# Designing a minibinder against a cysteine peptidase inhibitor

The target was the inhibitor of cysteine peptidase from Pseudomonadota.

Target sequence: MSDRVVTRNDQGRTITVQTGDAIVLRIEENLSTGYNWDIAAESGPVLALQHSEHVAATGGLMGCSGMRLLHFVAQAPGSQPIRLQLRRPWDPPNQAIDQFSVTVVVN

Starting binder: DYYYYYYYLYYFLNYQLRRFARRNPKYRYLDPKFYRDFKKDFIIVIQNPEGREVFKKASPRQRERIFERFLNQYYRQYRVRQ

Folding the sequences together gives this model.
Amino acid sequence: MSDRVVTRNDQGRTITVQTGDAIVLRIEENLSTGYNWDIAAESGPVLALQHSEHVAATGGLMGCSGMRLLHFVAQAPGSQPIRLQLRRPWDPPNQAIDQFSVTVVVN
Amino acid sequence: DYYYYYYYLYYFLNYQLRRFARRNPKYRYLDPKFYRDFKKDFIIVIQNPEGREVFKKASPRQRERIFERFLNQYYRQYRVRQ
């Protein structure tokens, strides 16, 4: 089983995987700041989002950053973007302070 | 009061989840993992000092809107699976 890890270093890139591959997007997220990642890209038939989770940093200080993990499966050939925005739920809708995007090409 | 506010948030979350499920079918059959993760994350996020002050000063309707934004955000993360 092949897992493809996507991180901040892939910002703006196009990554290529095969149908059936698992993709794990891993991005820093500190929930205690109020900011959390929101998926902004339109759903499509190419990638299936299996689940999302927040994992606390191992050995970090109280209130330290954790990681947001988004688990996808490449379910069909094609091209689909993953777009995220970092927001707080009480801020006005246009107040994202960070963005992330990659394009996934599935063969 | 840490315990009082936490207790209030827990009841608020459960009330709003039930209320939104009654009014919108898309929230009715959520995966148990969704409920657990959403509740855990909401409580951590809204207990941020700024978030807590905003939420405490908010009207009931403003609190509902904050909840709804967060719920919709998390629902989108499950929608691709369905």

All structures and outcomes here came from computational predictions of the binding interface, and none was measured.

1. In the predicted complex, V45→I/I46→L made the binder stickier toward the target. Both positions sit in the binder's second helix. V45 had rested against the target's L31, G34, P89 and W90, and the longer isoleucine also reached N36, which the binder's F70 stopped touching. Position 46 stayed against the target's W90. Fuller packing on this largely nonpolar patch may have helped, though neither mutation can be credited alone. Both were carried forward into the running best.

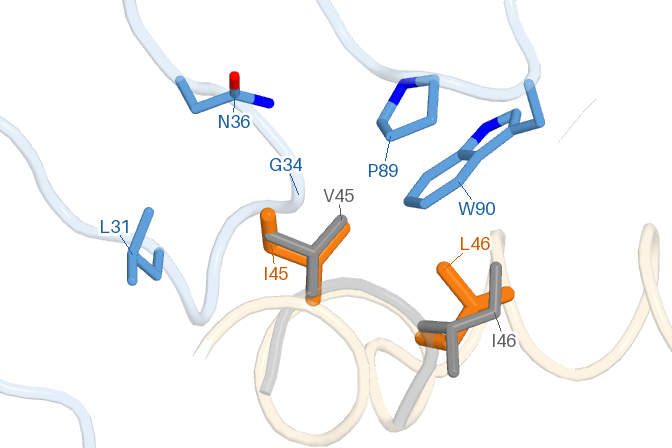
V45→I/I46→L with the target's L31, G34, N36, P89 and W90, showing old side chains in gray, new ones in orange and target residues in blue. Each close-up shows one of several predicted models, with close polar atoms joined by dashes; only those that persist from model to model count as bonds in the text.

2. Predicted binding, given D41→E, stayed about level. Like the aspartate, this glutamate in the second helix lay against the target's L31 and formed a salt bridge with its R68. It also came near the target's like-charged E29, and the binder's Y74 lost its hydrogen bond to that arginine, while small gains appeared elsewhere. Either acid seemed able to serve here, and the running best kept D41.

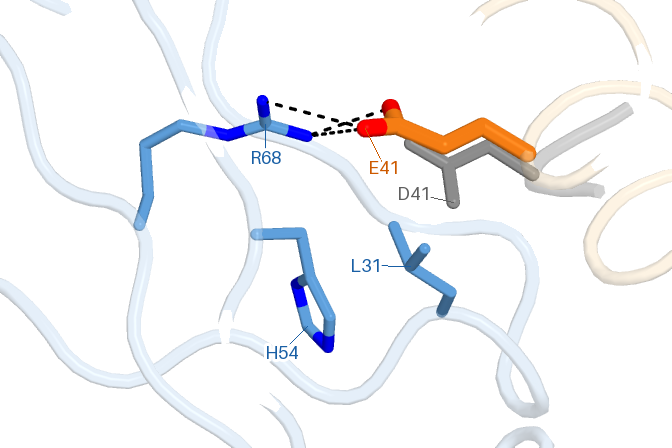
D41→E with the target's L31, H54 and R68.

3. Placed in the running best, R69→A appeared unfavorable to binding in the prediction. From the binder's fourth helix, the arginine had hydrogen bonded to the backbone of the target's P89. Alanine made no lasting contact, and the binder's Q73 also lost its bond to the backbone of the target's W37. Reaching that loop likely takes a long hydrogen bond donor, so R69 stayed.

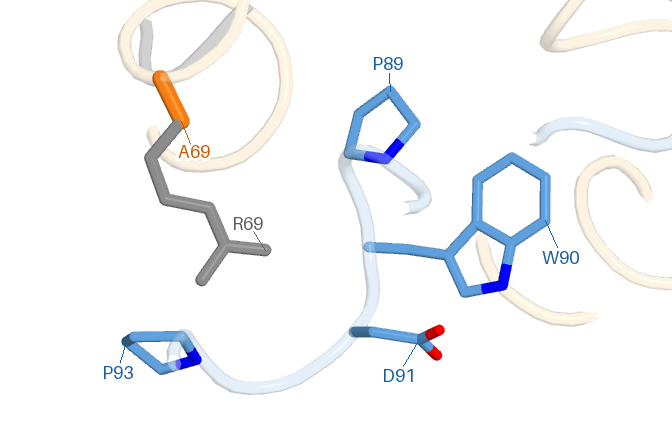
R69→A with the target's P89, W90, D91 and P93.

4. D41→V probably impaired binding, according to the model. Valine still touched the target's L31 but could not form the salt bridge with R68. The binder's F70 regained the target's N36, while its Q73 lost the bond to the target's W37 backbone. Since glutamate had been tolerated here, the missing negative charge was the likeliest cause, and the mutation was dropped.

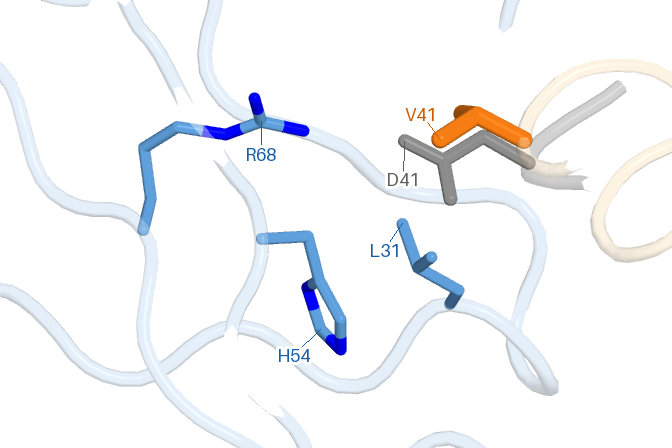
D41→V with the target's L31, H54 and R68.

5. I66→R/Q77→I left the modelled binder far less sticky toward the target. Both positions lie in the fourth helix, where I66 had nestled against the target's P89 and W90, and Q77 had touched its L49 and hydrogen bonded to its S52. The model could not place the new design reliably, so there were no new contacts to compare. A charge against the nonpolar rings or a branched side chain beside the strand could each have been costly. Neither was kept.

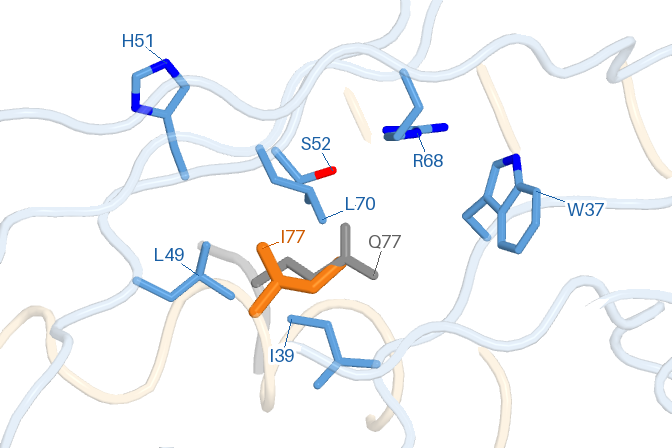
Q77→I, from this pair of mutations, with the target's W37, I39, L49, H51, S52, R68 and L70.

6. With V80→W, predicted binding dropped sharply. The valine, in the binder's tail loop, had only grazed the target's L49 and Q50. Tryptophan spread across the target's I39, E42, S43, L47, L49 and F72, with hydrogen bonds to the backbone of A41 and L49. Meanwhile, the binder's R69, Y74 and Q77 lost their hydrogen bonds to the target's P89, R68 and S52, respectively. Accommodating the large ring may have pulled the fourth helix out of position, outweighing the new contacts. V80 remained.

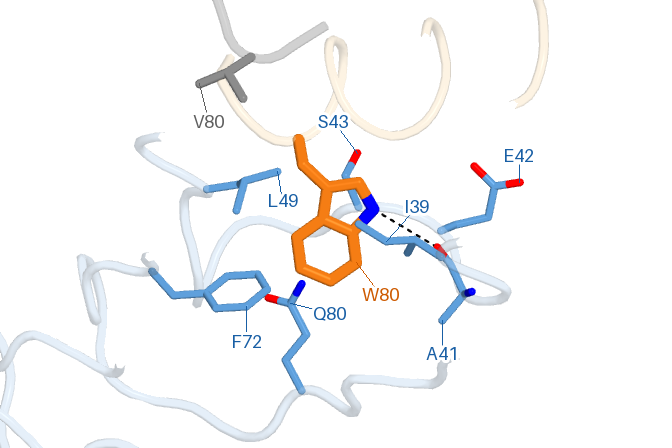
V80→W, with the old binder laid onto the new pose, beside the target's I39, A41, E42, S43, L49, F72 and Q80.

7. Q73→Y looked strongly unfavorable to predicted binding. This glutamine in the fourth helix had hydrogen bonded to the target's N36 and the backbone of W37 while resting against D38. With tyrosine, no dependable binding arrangement emerged. A slim, flexible amide can both donate and accept hydrogen bonds along a strand, and a rigid ring plausibly could not fit the same way. The running best kept Q73.

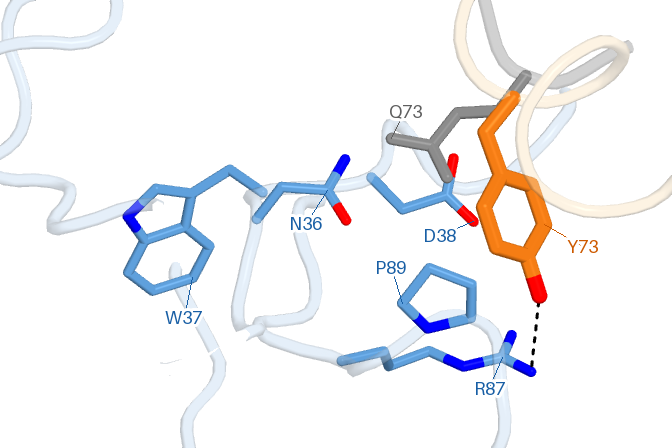
Q73→Y with the target's N36, W37, D38, R87 and P89.

8. Q77→E was predicted to impair binding severely. Glutamate is nearly the same shape as glutamine, and it still touched and hydrogen bonded to the target's S52. However, it no longer lay against the target's L49, and it brought a negative charge close to D38. Repulsion from that aspartate was a plausible cause, and the mutation was discarded.

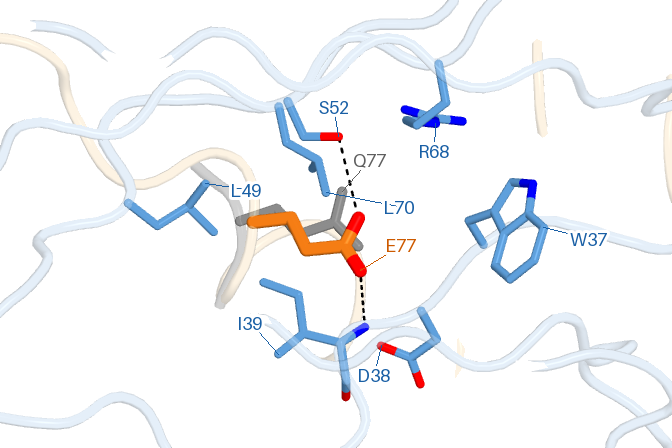
Q77→E with the target's W37, D38, I39, L49, S52, R68 and L70.

9. In the model, N48→S made the binder less sticky toward the target. From the loop after the second helix, the asparagine had hydrogen bonded to the backbone of the target's S32 and T33 and touched T33 and W90. Serine lay against S32 and T33 but lost the bonds and the tryptophan contact, and the binder's I66 slipped off the target's P89. It was probably too short to replace what it gave up, so N48 stayed.

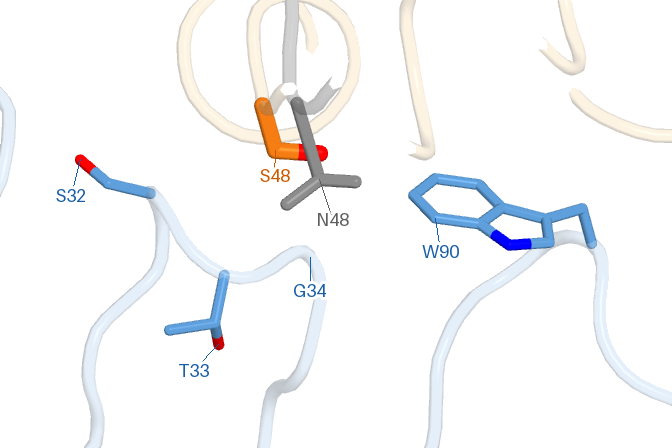
N48→S with the target's S32, T33, G34 and W90.

10. Given E50→F, computed binding fell steeply. The glutamate, in the binder's third helix, had formed a salt bridge with the target's R88, despite lying near the like-charged D91. The phenylalanine design could not be positioned on the target with any certainty. Trading a charge partner for a bulky nonpolar ring likely suited this charged spot poorly, and E50 was retained.

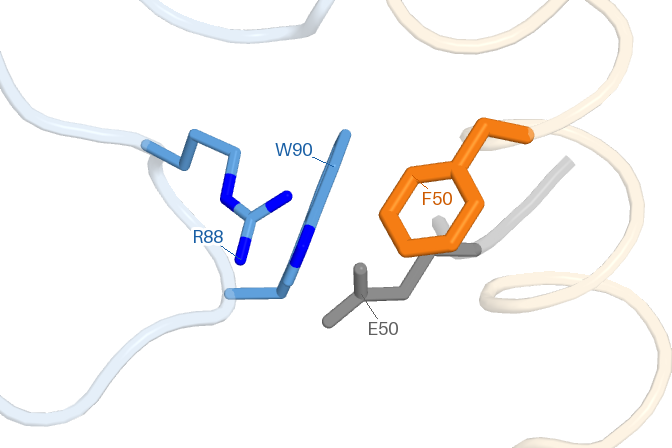
E50→F with the target's R88 and W90.

11. Added to the running best, K40→E/Q73→H seemed highly unfavorable to predicted binding. K40, in the second helix, had only brushed the target's H54, whereas Q73 had hydrogen bonded to its N36 and W37. The model found no trustworthy placement for this design. A second ring faring badly at position 73 fit the tyrosine result, but the charge reversal at position 40 could also have been responsible. Both mutations were dropped.

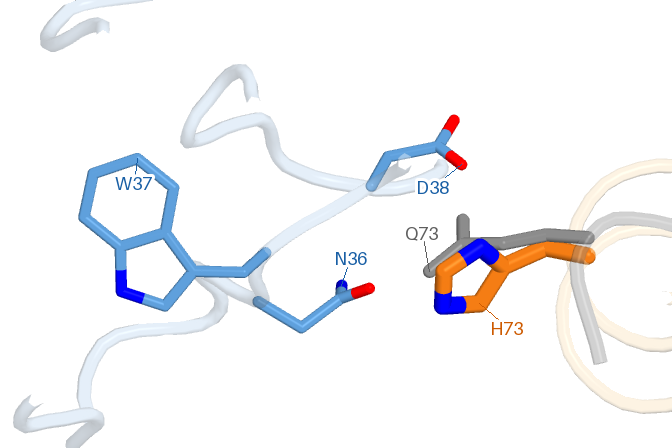
Q73→H, from this pair of mutations, with the target's N36, W37 and D38.

12. Q77→T probably weakened binding, going by the prediction. Threonine still touched the target's L49 and S52, but a bond between backbones replaced the side-chain hydrogen bond to S52. The binder's Y78 gained contact with the target's H51, while its Q73 and Y74 lost their bonds to the target's W37 and R68. A short, branched side chain may have seated this end of the helix less well. Q77 stayed.

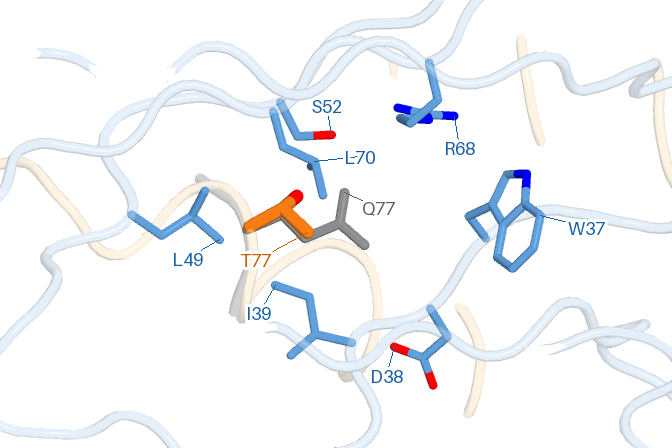
Q77→T with the target's W37, D38, I39, L49, S52, R68 and L70.

13. L46→E/Q77→G rendered the predicted binder much less sticky toward the target. Glutamate still met the target's W90, while glycine gave up S52 and only skimmed L49. The binder's I66 came away from the target's P89 and W90, and its Y74 lost the bond to R68. A charge beside the tryptophan and a helix-loosening glycine were both plausible liabilities, but their effects could not be separated. Neither was carried forward.

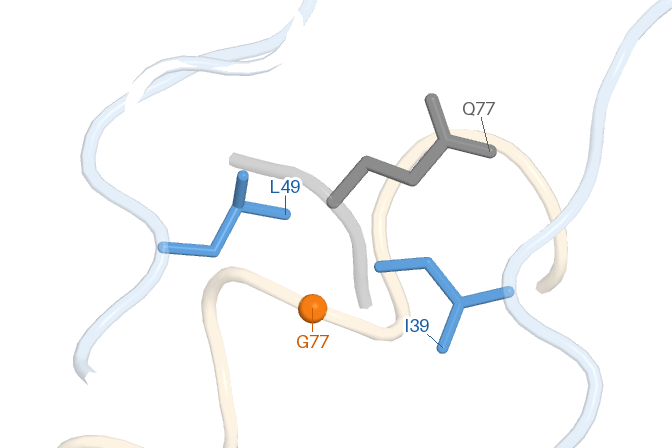
Q77→G, from this pair of mutations, with the old binder laid onto the new pose beside the target's I39 and L49.

14. Modelled binding, with N48→L, held roughly steady. Leucine gave up the asparagine's backbone hydrogen bonds and instead lay against the target's L31, S32 and C64. The whole binder shifted: its K33 and R36 reached the target around Q50 and H51, while its D41 and I44 left the target's L31. Unlike serine, leucine seemed to make up for the lost bonds through a different fit. The running best kept N48.

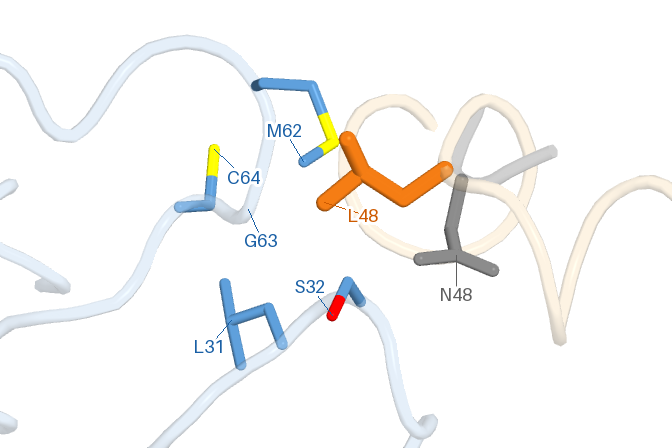
N48→L, with the old binder laid onto the new pose, beside the target's L31, S32, M62, G63 and C64.

15. In the running best, F70→L appeared favorable to predicted binding. The phenylalanine, in the fourth helix, had pressed against the target's P89, whereas leucine made only light contact with N36 and P89. The contacts did not explain the gain, although a smaller side chain may have let its neighbors settle more comfortably. F70→L joined the running best.

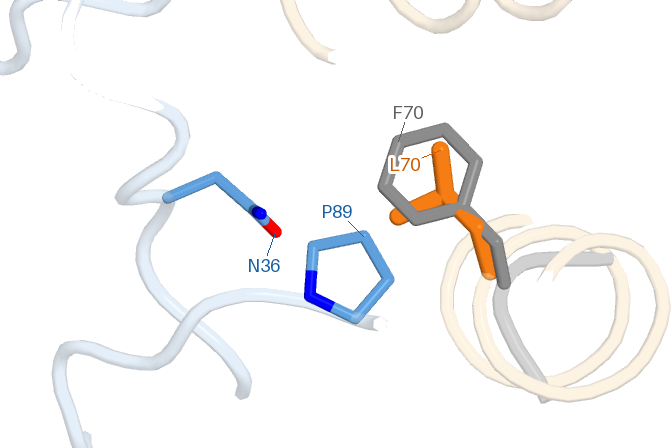
F70→L with the target's N36 and P89.

16. K40→R probably improved binding, according to the computation. Lysine and arginine both did little more than brush the target's H54 from the second helix, and both carry a positive charge. No new contact accounted for the improvement. The mutation was carried forward.

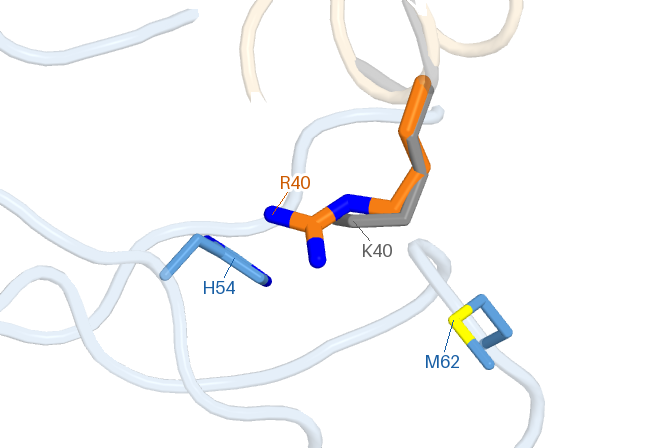
K40→R with the target's H54 and M62.

17. In the prediction, Q77→M left the binder about as sticky as before. By now the glutamine hydrogen bonded to the target's S52 and W37 backbone and touched I39. Methionine traded these for contact with the target's R68 and L70, while the binder's R76 gained contacts with the target's I39 and A41. This suggested that a long, uncharged side chain could substitute packing for the hydrogen bonds. The running best kept Q77.

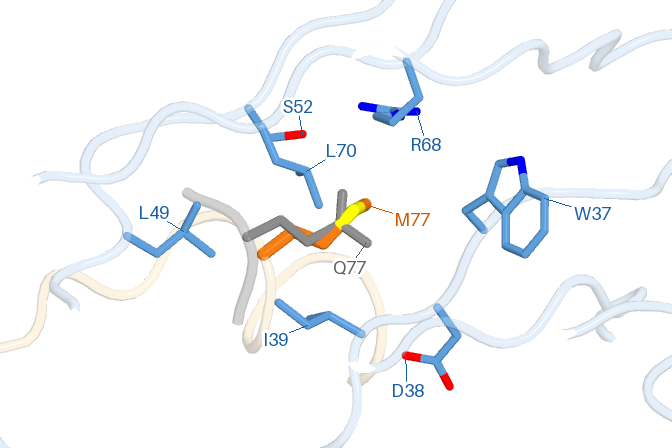
Q77→M with the target's W37, D38, I39, L49, S52, R68 and L70.

The best design overall was design 16, carrying K40→R/V45→I/I46→L/F70→L. It was predicted to bind far better than the starting binder, with a confidently modelled interface.

Final binder: DYYYYYYYLYYFLNYQLRRFARRNPKYRYLDPKFYRDFKRDFIIILQNPEGREVFKKASPRQRERIFERLLNQYYRQYRVRQ

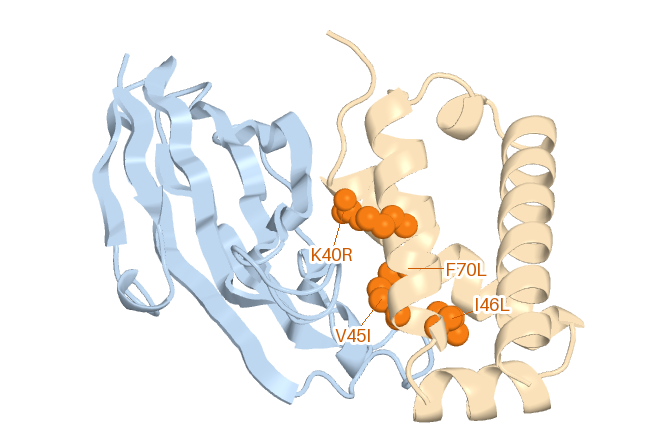
The whole final complex, with the target in pale blue, the binder in pale orange and side chains that differ from the start as orange spheres.

For this target, the predictions favored a nonpolar center, with the binder's I44, I45, L46, V54 and I66 covering the patch formed by the target's L31, P89 and W90. Around it, they favored acids at binder positions 41 and 50, facing the target's R68 and R88. They also preferred leucine at 70 and arginine at 40, for reasons the contacts left unclear.

Hydrogen bonds tied down the rest: the binder's N48 to the backbone of the target's S32 and T33, R69 to the backbone around P89, and Q73 and Q77 to the strands bearing N36, W37 and S52. Position 77 did best with a long, uncharged side chain, either glutamine or methionine, and position 48 tolerated leucine with a shifted fit.

The predictions argued against removing the acids at 41 or 50, shortening the side chains at 48, 69 or 77, and placing a negative charge at 77, near the target's D38. They also disfavored bulky rings at 73 and 80, even when, as at 80, the ring touched much more of the target.